# Editing a nanobody against the anti-sigma B factor antagonist

An aspartate sits in a loop of the anti-sigma B factor antagonist, placing a negative charge beside a largely hydrophobic helical surface. That region was the site for the nanobody edited here. All structures and binding outcomes came from computation, and none was measured.

Target sequence: MQDLHACNLQRWGLATLSNMLEQPLTHSFTDGKSAGTTILKLVGPLTLSTMFGFQNEFRAKTPQVMIVDLSESPYMDSAGLGLLMNYYVSAESHGRKLLLAGANERITAVMQMTKVDKILKNFPAVDAAEASL

Starting nanobody: QVQLVESGGGMVQPGGSLRLSCAASGFTFDDLLESWVRRAPGKGPEWVSYIDLLTDHIDYADSVKGRFTISRDNAKNTLYLQMNSLKPEDTALYYCARSGFNEGFGLETIWGQGTQVTVSS

This is the structural model for those sequences.
Amino acid sequence: MQDLHACNLQRWGLATLSNMLEQPLTHSFTDGKSAGTTILKLVGPLTLSTMFGFQNEFRAKTPQVMIVDLSESPYMDSAGLGLLMNYYVSAESHGRKLLLAGANERITAVMQMTKVDKILKNFPAVDAAEASL
Amino acid sequence: QVQLVESGGGMVQPGGSLRLSCAASGFTFDDLLESWVRRAPGKGPEWVSYIDLLTDHIDYADSVKGRFTISRDNAKNTLYLQMNSLKPEDTALYYCARSGFNEGFGLETIWGQGTQVTVSS
């Protein structure tokens, strides 16, 4: 029984396993229910290596309210958190808002360890974040 | 202020190896992210590798995976990059960087001055 599972893993090779272990990040922007609200949906981890594909677009988007939907993001690292915090600081200096929604236990732990949880508000879901407006 | 000093660069033939070091001196702030970034002649900066001290996550650019290894010696407060199977495309000025939150919770990055790596036959 063990030999069958080991044979399957060896047949795939390191390059195949590397692709299976690497989670890409995809993103989409949609309009929120309120005027001036944009929802950024993230699918996958938000890390230094995954954010290069969208970070310039994110920084350039300046809606009155940005809601980042993290409900399908399994984790983030310090670079991802830094991206969100830098956006928050810039938004606040221009009278705009950044809200988070759907962050899981791993993400909220990272926010708590850095005390970012006292600054960035995380709601259970996008609807709750929109209702707070 | 913390200063970062890279060393270990030089000239090497393709297929060779180098180990870069990045020593921090002065008072260390609470850094969260330690990374290597390179800049080839006439190009913009390219991220190479990082260690996230908060989550213990390590990652590499696809172009260096399997050839480069990032590591840290906590006692010496020194970051390393072991570079094996070097290619001419790896020719660049290599910088180390450390990032942490400032008091305003912006992410602040401190850079070294860089060490040159040249891979040529």
């Amino acid at each position: 029984m063990q030999d069958l599972h080991a044979c399957n893993l060896q047949r795939w090779g390191l390059a195949t396993l590397s692709n299976m272990l690497e989670q890409p990040l995809t993103h989409s922007f949609t309009d929120g229910k309120s005027a001036g609200t944009t929802i950024l949906k993230l699918v996958g981890p938000l890390t230094l290596s995954t954010m290069f594909g969208f970070q310039n677009e994110f920084r350039a988007k300046t809606p009155q309210v940005m809601i980042v939907d993290l409900s399908e993001s399994p984790y983030m690292d310090s670079a991802g958190l830094g991206l969100l915090m830098n956006y928050y600081v810039s938004a606040e200096s221009h009278g705009r808002k950044l809200l988070l929604a759907g962050a899981n236990e791993r993400i909220t732990a990272v926010m708590q360890m850095t005390k970012v949880d006292k600054i960035l508000k995380n709601f259970p879901a996008v609807d709750a974040a929109e209702a707070s407006l | 202020q913390v200063q970062l000093v890279e060393s270990g660069g030089g000239m090497v033939q393709p297929g060779g190896s180098l180990r870069l070091s990045c020593a921090a001196s002065g008072f260390t702030f609470d850094d969260l992210l330690e990374s290597w970034v390179r800049r080839a002649p006439g190009k913009g900066p390219e991220w190479v590798s990082y260690i996230d001290l908060l989550t213990d996550h390590i990652d590499y650019a696809d172009s260096v995976k399997g050839r480069f290894t990032i590591s840290r010696d906590n006692a010496k407060n020194t970051l390393y990059l072991q570079m094996n199977s070097l290619k001419p495309e790896d020719t660049a000025l290599y910088y180390c960087a450390r990032s942490g939150f400032n008091e305003g919770f912006g992410l602040e990055t401190i850079w070294g001055q860089g060490t040159q790596v040249t891979v040529s036959s």

Numbering runs sequentially along each chain rather than following an antibody scheme. In the starting model, the binder's CDR2 met that aspartate, target D77, while its CDR3 laid F101 and F105 against the helices. Each variant was made from the best design so far, the incumbent, and compared with it.

## L54→H

The edit L54→H replaced a CDR2 leucine that rested against target V110, M113 and T114. For predicted binding, it was strongly detrimental, and the starting design stayed. The variant could not be placed reliably, perhaps because a polar ring suited this mostly hydrophobic patch poorly.

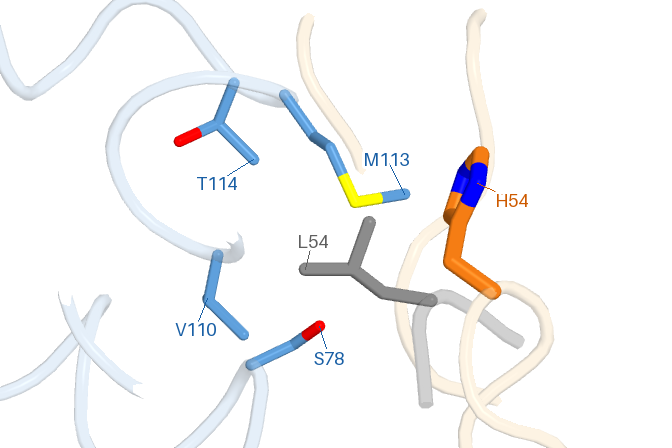
L54→H near target S78, V110, M113 and T114, with the old side chain gray, the new one orange and target residues blue. Throughout, dashed lines are the polar contacts of just the one model drawn; the discussion ignores those that don't recur across predictions.

## G106→I

Through G106→I, the binder gained a side chain where a CDR3 glycine had only grazed target N86 and V89. Its predicted affinity rose, and this variant became the incumbent. Isoleucine packed against both residues, probably burying surface that glycine could not reach. The pose shifted, and framework W47 traded target F52 for M20.

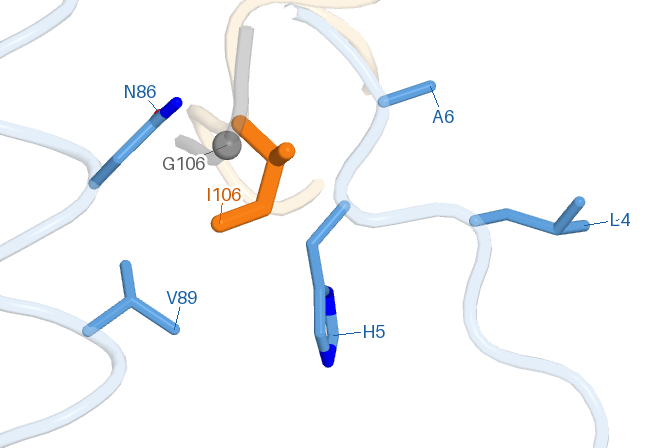
G106→I beside target N86 and V89.

## T109→I

The edit T109→I altered a CDR3 threonine that brushed target C7. With it in place, the binder was predicted to bind worse, so threonine stayed. Isoleucine found no stable partner. As the pose moved, binder W47 exchanged target M20 and L48 for F52, and binder I106 lost target N86, suggesting an indirect cost.

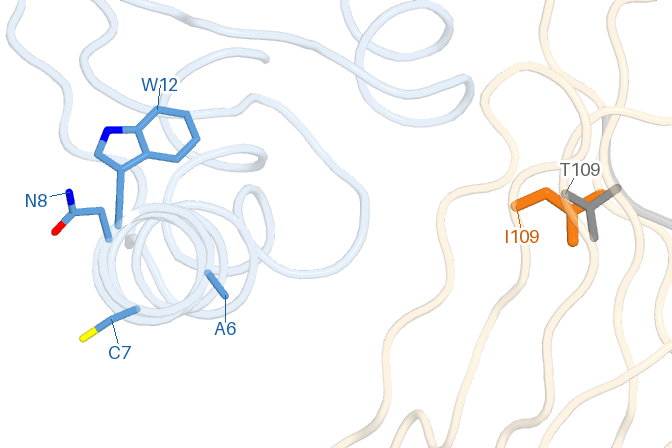
T109→I with target A6, C7, N8 and W12.

## D59→H and T109→V

This variant paired D59→H with T109→V. In CDR2, D59 had hydrogen-bonded to target S49 near the like charge of target E22, while binder T109 skimmed target C7. The pair was highly detrimental to modelled binding and was dropped.

Histidine lay against target M20, valine made no lasting contact, and binder L107 lost its backbone hydrogen bond to target N86. Losing both hydrogen bonds may have outweighed any relief of charge repulsion, though neither edit was tested alone.

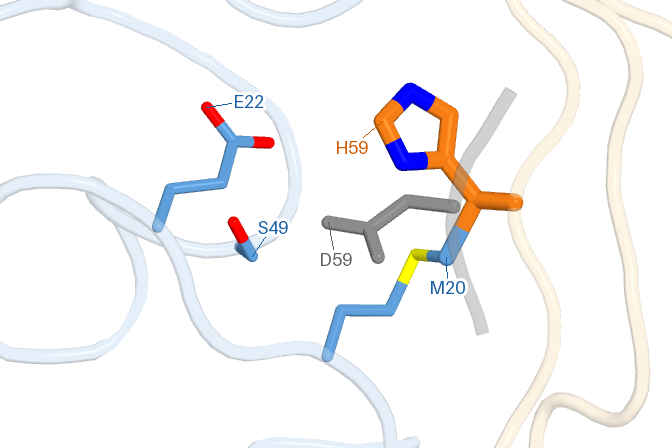
D59→H with target M20, E22 and S49.

## L107→S

The binder was modified through L107→S, at a CDR3 leucine that covered target G82 and bonded through its backbone to target N86. Computed affinity fell sharply, leaving the incumbent in place. No dependable pose emerged. A glycine leaves an opening on a helix surface, and serine was probably too small and polar to fill it.

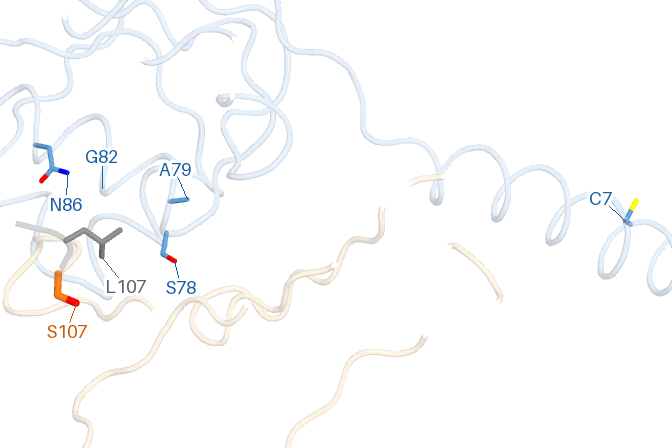
L107→S near target S78, A79, G82 and N86.

## S99→I

The edit S99→I enlarged a CDR3 serine that had no consistent contact with the target. The resulting variant was expected to bind far worse and was set aside. Its placement was uncertain, and contacts did not explain the loss. Added bulk may have disturbed the loop's shape.

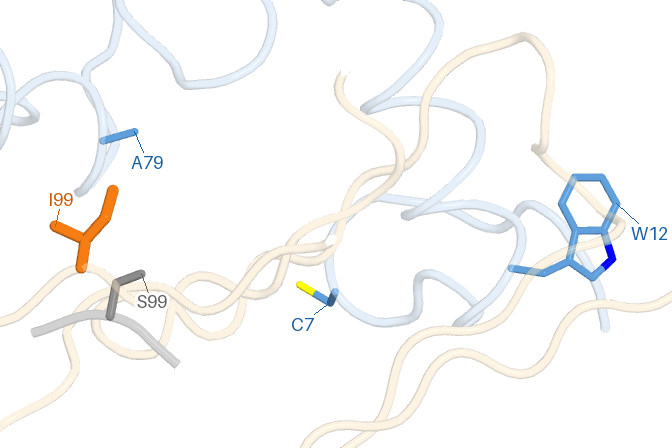
S99→I with target C7, W12 and A79.

## D52→Y

In CDR2, D52→Y replaced an aspartate that lay against target D77, despite their shared charge, and against target S78, hydrogen-bonding to that serine's side chain and backbone. For predicted binding, the edit was severely detrimental, and aspartate stayed. The variant had no trustworthy pose. Tyrosine removed the like charge but probably could not reproduce the short-range hydrogen bonds.

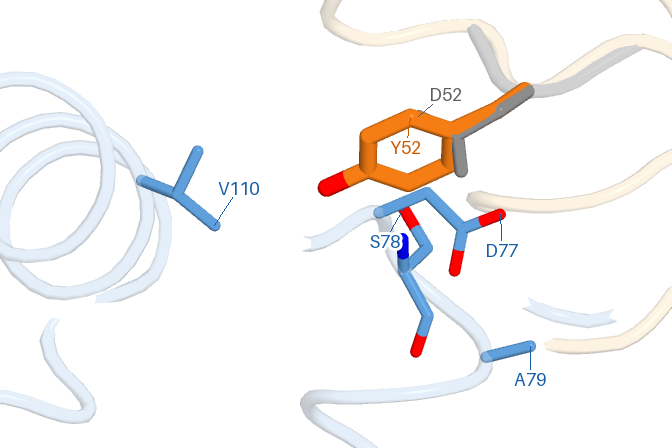
D52→Y with target D77, S78, A79 and V110.

## F105→H

The edit F105→H changed a CDR3 ring nestled among target M85, K115, V116 and I119. Modelled affinity fell, so phenylalanine was retained. In a shifted pose, histidine kept only M85 and I119 of those partners. A smaller, more polar ring likely covered this patch less well.

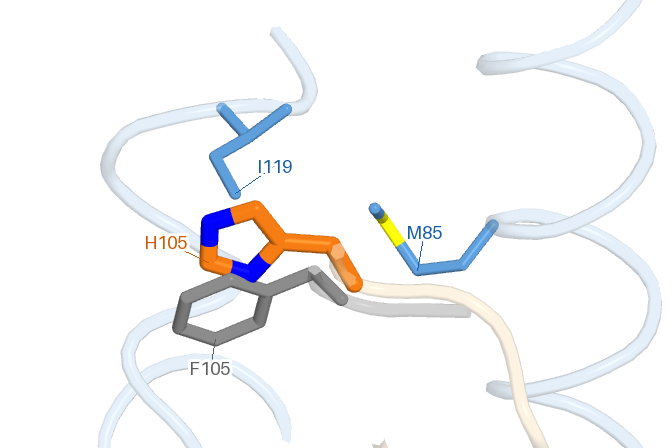
F105→H beside target M85 and I119.

## S35→T and L107→W

Here S35→T accompanied L107→W. CDR1's S35 had no steady partner on the target, while binder L107 covered target G82 and bonded to target N86. With both edits in place, the binder was predicted to bind better and became the incumbent.

Threonine just reached target L48. Tryptophan spanned target S78 and G82 and preserved the backbone bond. The pose moved, separating binder W47 from target M20 and binder I106 from target N86. The broad indole ring plausibly covered more of the helix, but the gain could be credited only to the pair.

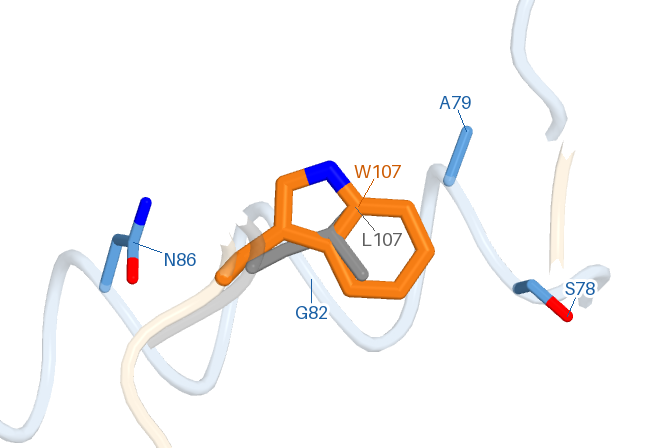
L107→W with target S78, A79, G82 and N86.

## H57→F

The edit H57→F replaced a CDR2 histidine in faint contact with target D77. It was roughly neutral for computed binding and was not adopted. Phenylalanine only grazed target Y75, and a pose shift brought binder D62 near the like charge of target E22. One marginal contact had apparently replaced another.

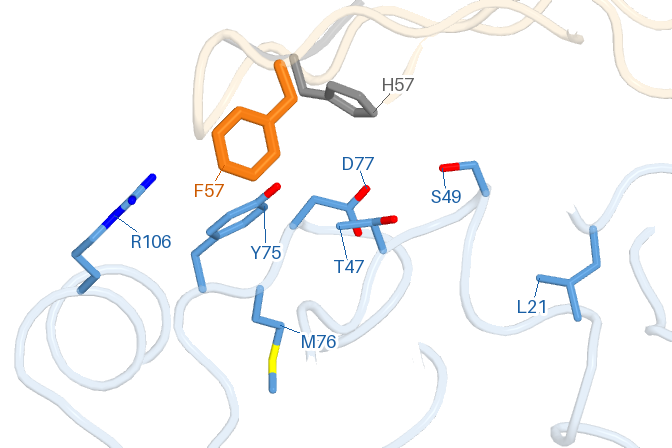
H57→F near target Y75, M76 and D77.

## D52→Y alongside T35 and W107

The edit D52→Y was applied to the newer incumbent, where the aspartate still adjoined target D77 and made both hydrogen bonds to target S78. Predicted affinity fell steeply, and the edit was discarded. Again no reliable pose formed, suggesting that the edits elsewhere had not made those bonds dispensable.

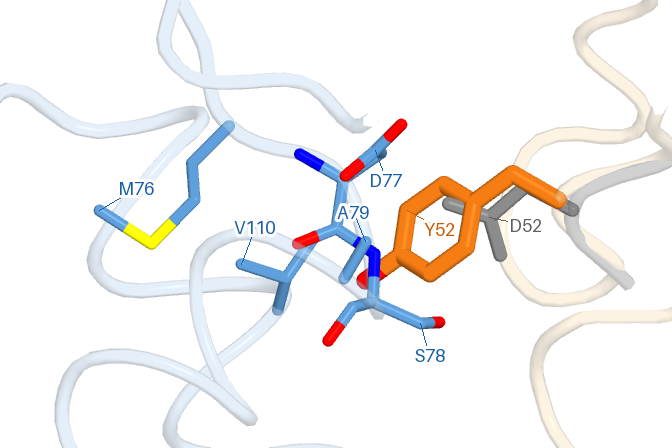
D52→Y near target M76, D77, S78 and A79.

## H57→I

The edit H57→I put a branched aliphatic side chain where histidine had brushed target D77. This variant was expected to bind better and took over as incumbent. The pose adjusted, and isoleucine settled against target Y75. Since phenylalanine had brought no gain, shape probably mattered as well as hydrophobicity.

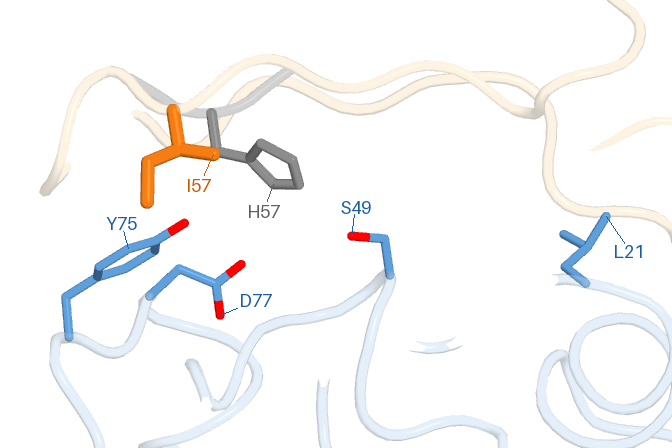
H57→I with target L21, S49, Y75 and D77.

## D52→R and I57→L

Two CDR2 edits came together: D52→R, at the aspartate beside target D77 and bonded to target S78, and I57→L, at the contact with target Y75. They were strongly detrimental to predicted binding, and neither was kept. The complex could not be modelled with confidence. Arginine offered a charge complementary to target D77 but, like tyrosine, may have been too large to preserve the hydrogen bonds. Leucine's share of the loss remained unknown.

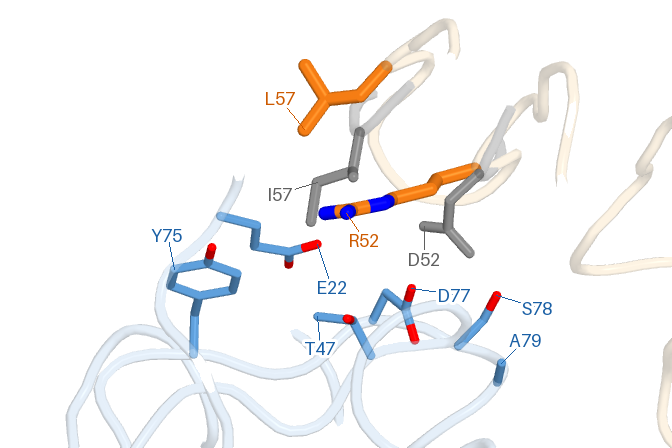
D52→R and I57→L near target Y75, D77 and S78.

## W107→N

Through W107→N, an amide replaced the ring that by then covered target S78, A79 and G82, at the position whose backbone bonded to target N86. Computed affinity dropped greatly, so tryptophan stayed. Asparagine held no stable contact in the shifted pose, although binder L54 reached target S78. As with serine, a small polar side chain seemed unable to seat this part of CDR3.

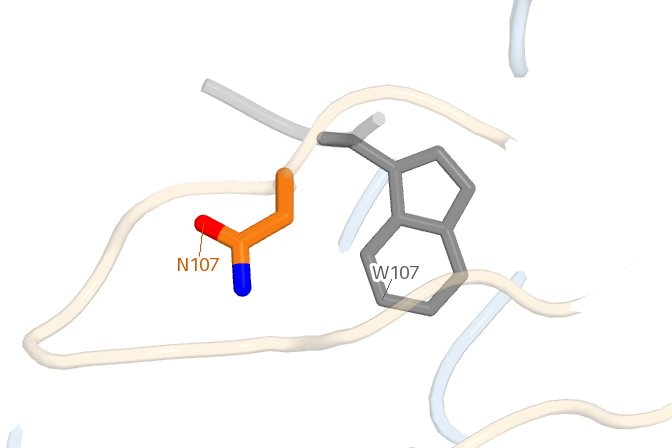
W107→N, with no target residue close enough to be drawn.

## L32→Q and T55→Y

This variant combined L32→Q in CDR1 with T55→Y in CDR2. The leucine had leaned on target S78, and the threonine had lightly touched target M76, D77 and V110. With these edits, the binder was predicted to bind far worse, and the incumbent stood.

Tyrosine packed against target D77 and V110, but glutamine lacked a steady contact, and the shifted pose drew binder F105 off target M85 and V116. These losses may have outweighed the new packing, though neither edit could be blamed alone.

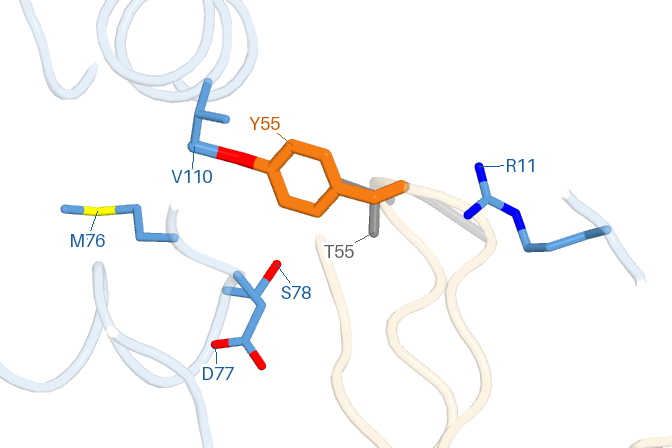
T55→Y near target M76, D77, S78 and V110.

## The resulting design

The best design overall carried S35→T, H57→I, G106→I and L107→W. It was predicted to bind far better than the start, with a confidently modelled interface.

Final nanobody: QVQLVESGGGMVQPGGSLRLSCAASGFTFDDLLETWVRRAPGKGPEWVSYIDLLTDIIDYADSVKGRFTISRDNAKNTLYLQMNSLKPEDTALYYCARSGFNEGFIWETIWGQGTQVTVSS

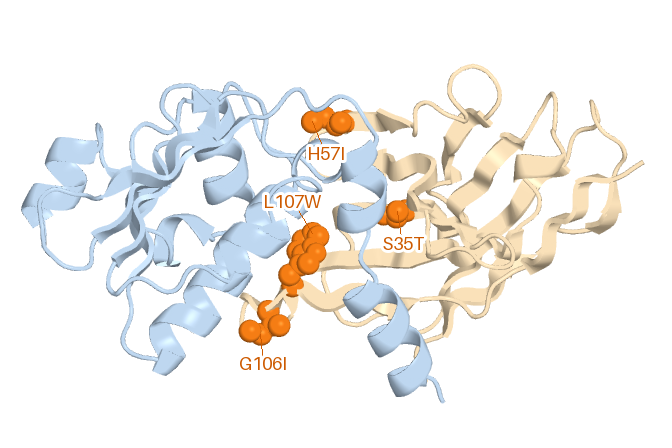
The whole final complex, with the target pale blue, the binder pale orange and side chains that differ from the start as orange spheres.

## What this target wants from a binder

Along the target's helices, the predictions favored hydrophobic coverage: binder L54 against target V110, M113 and T114, binder F105 around target M85 and V116, and a large side chain at binder 107 over target G82, best as tryptophan paired with T35. Isoleucine was favored at binder 57, against target Y75, and at binder 106, although the latter was not among the final model's firm contacts. Binder L33, W47, Y50 and F101 also carried the interface but were never edited.

Near target D77, the models favored a short hydrogen-bonding side chain, binder D52, despite the like charge. Keeping binder D59 and L32 looked prudent too, though that evidence came from paired edits. The predictions disfavored polar replacements at binder 54, 105 and 107, bulky ones at 52, and isoleucine at 99 or 109, where having little contact with the target did not make a position free to change.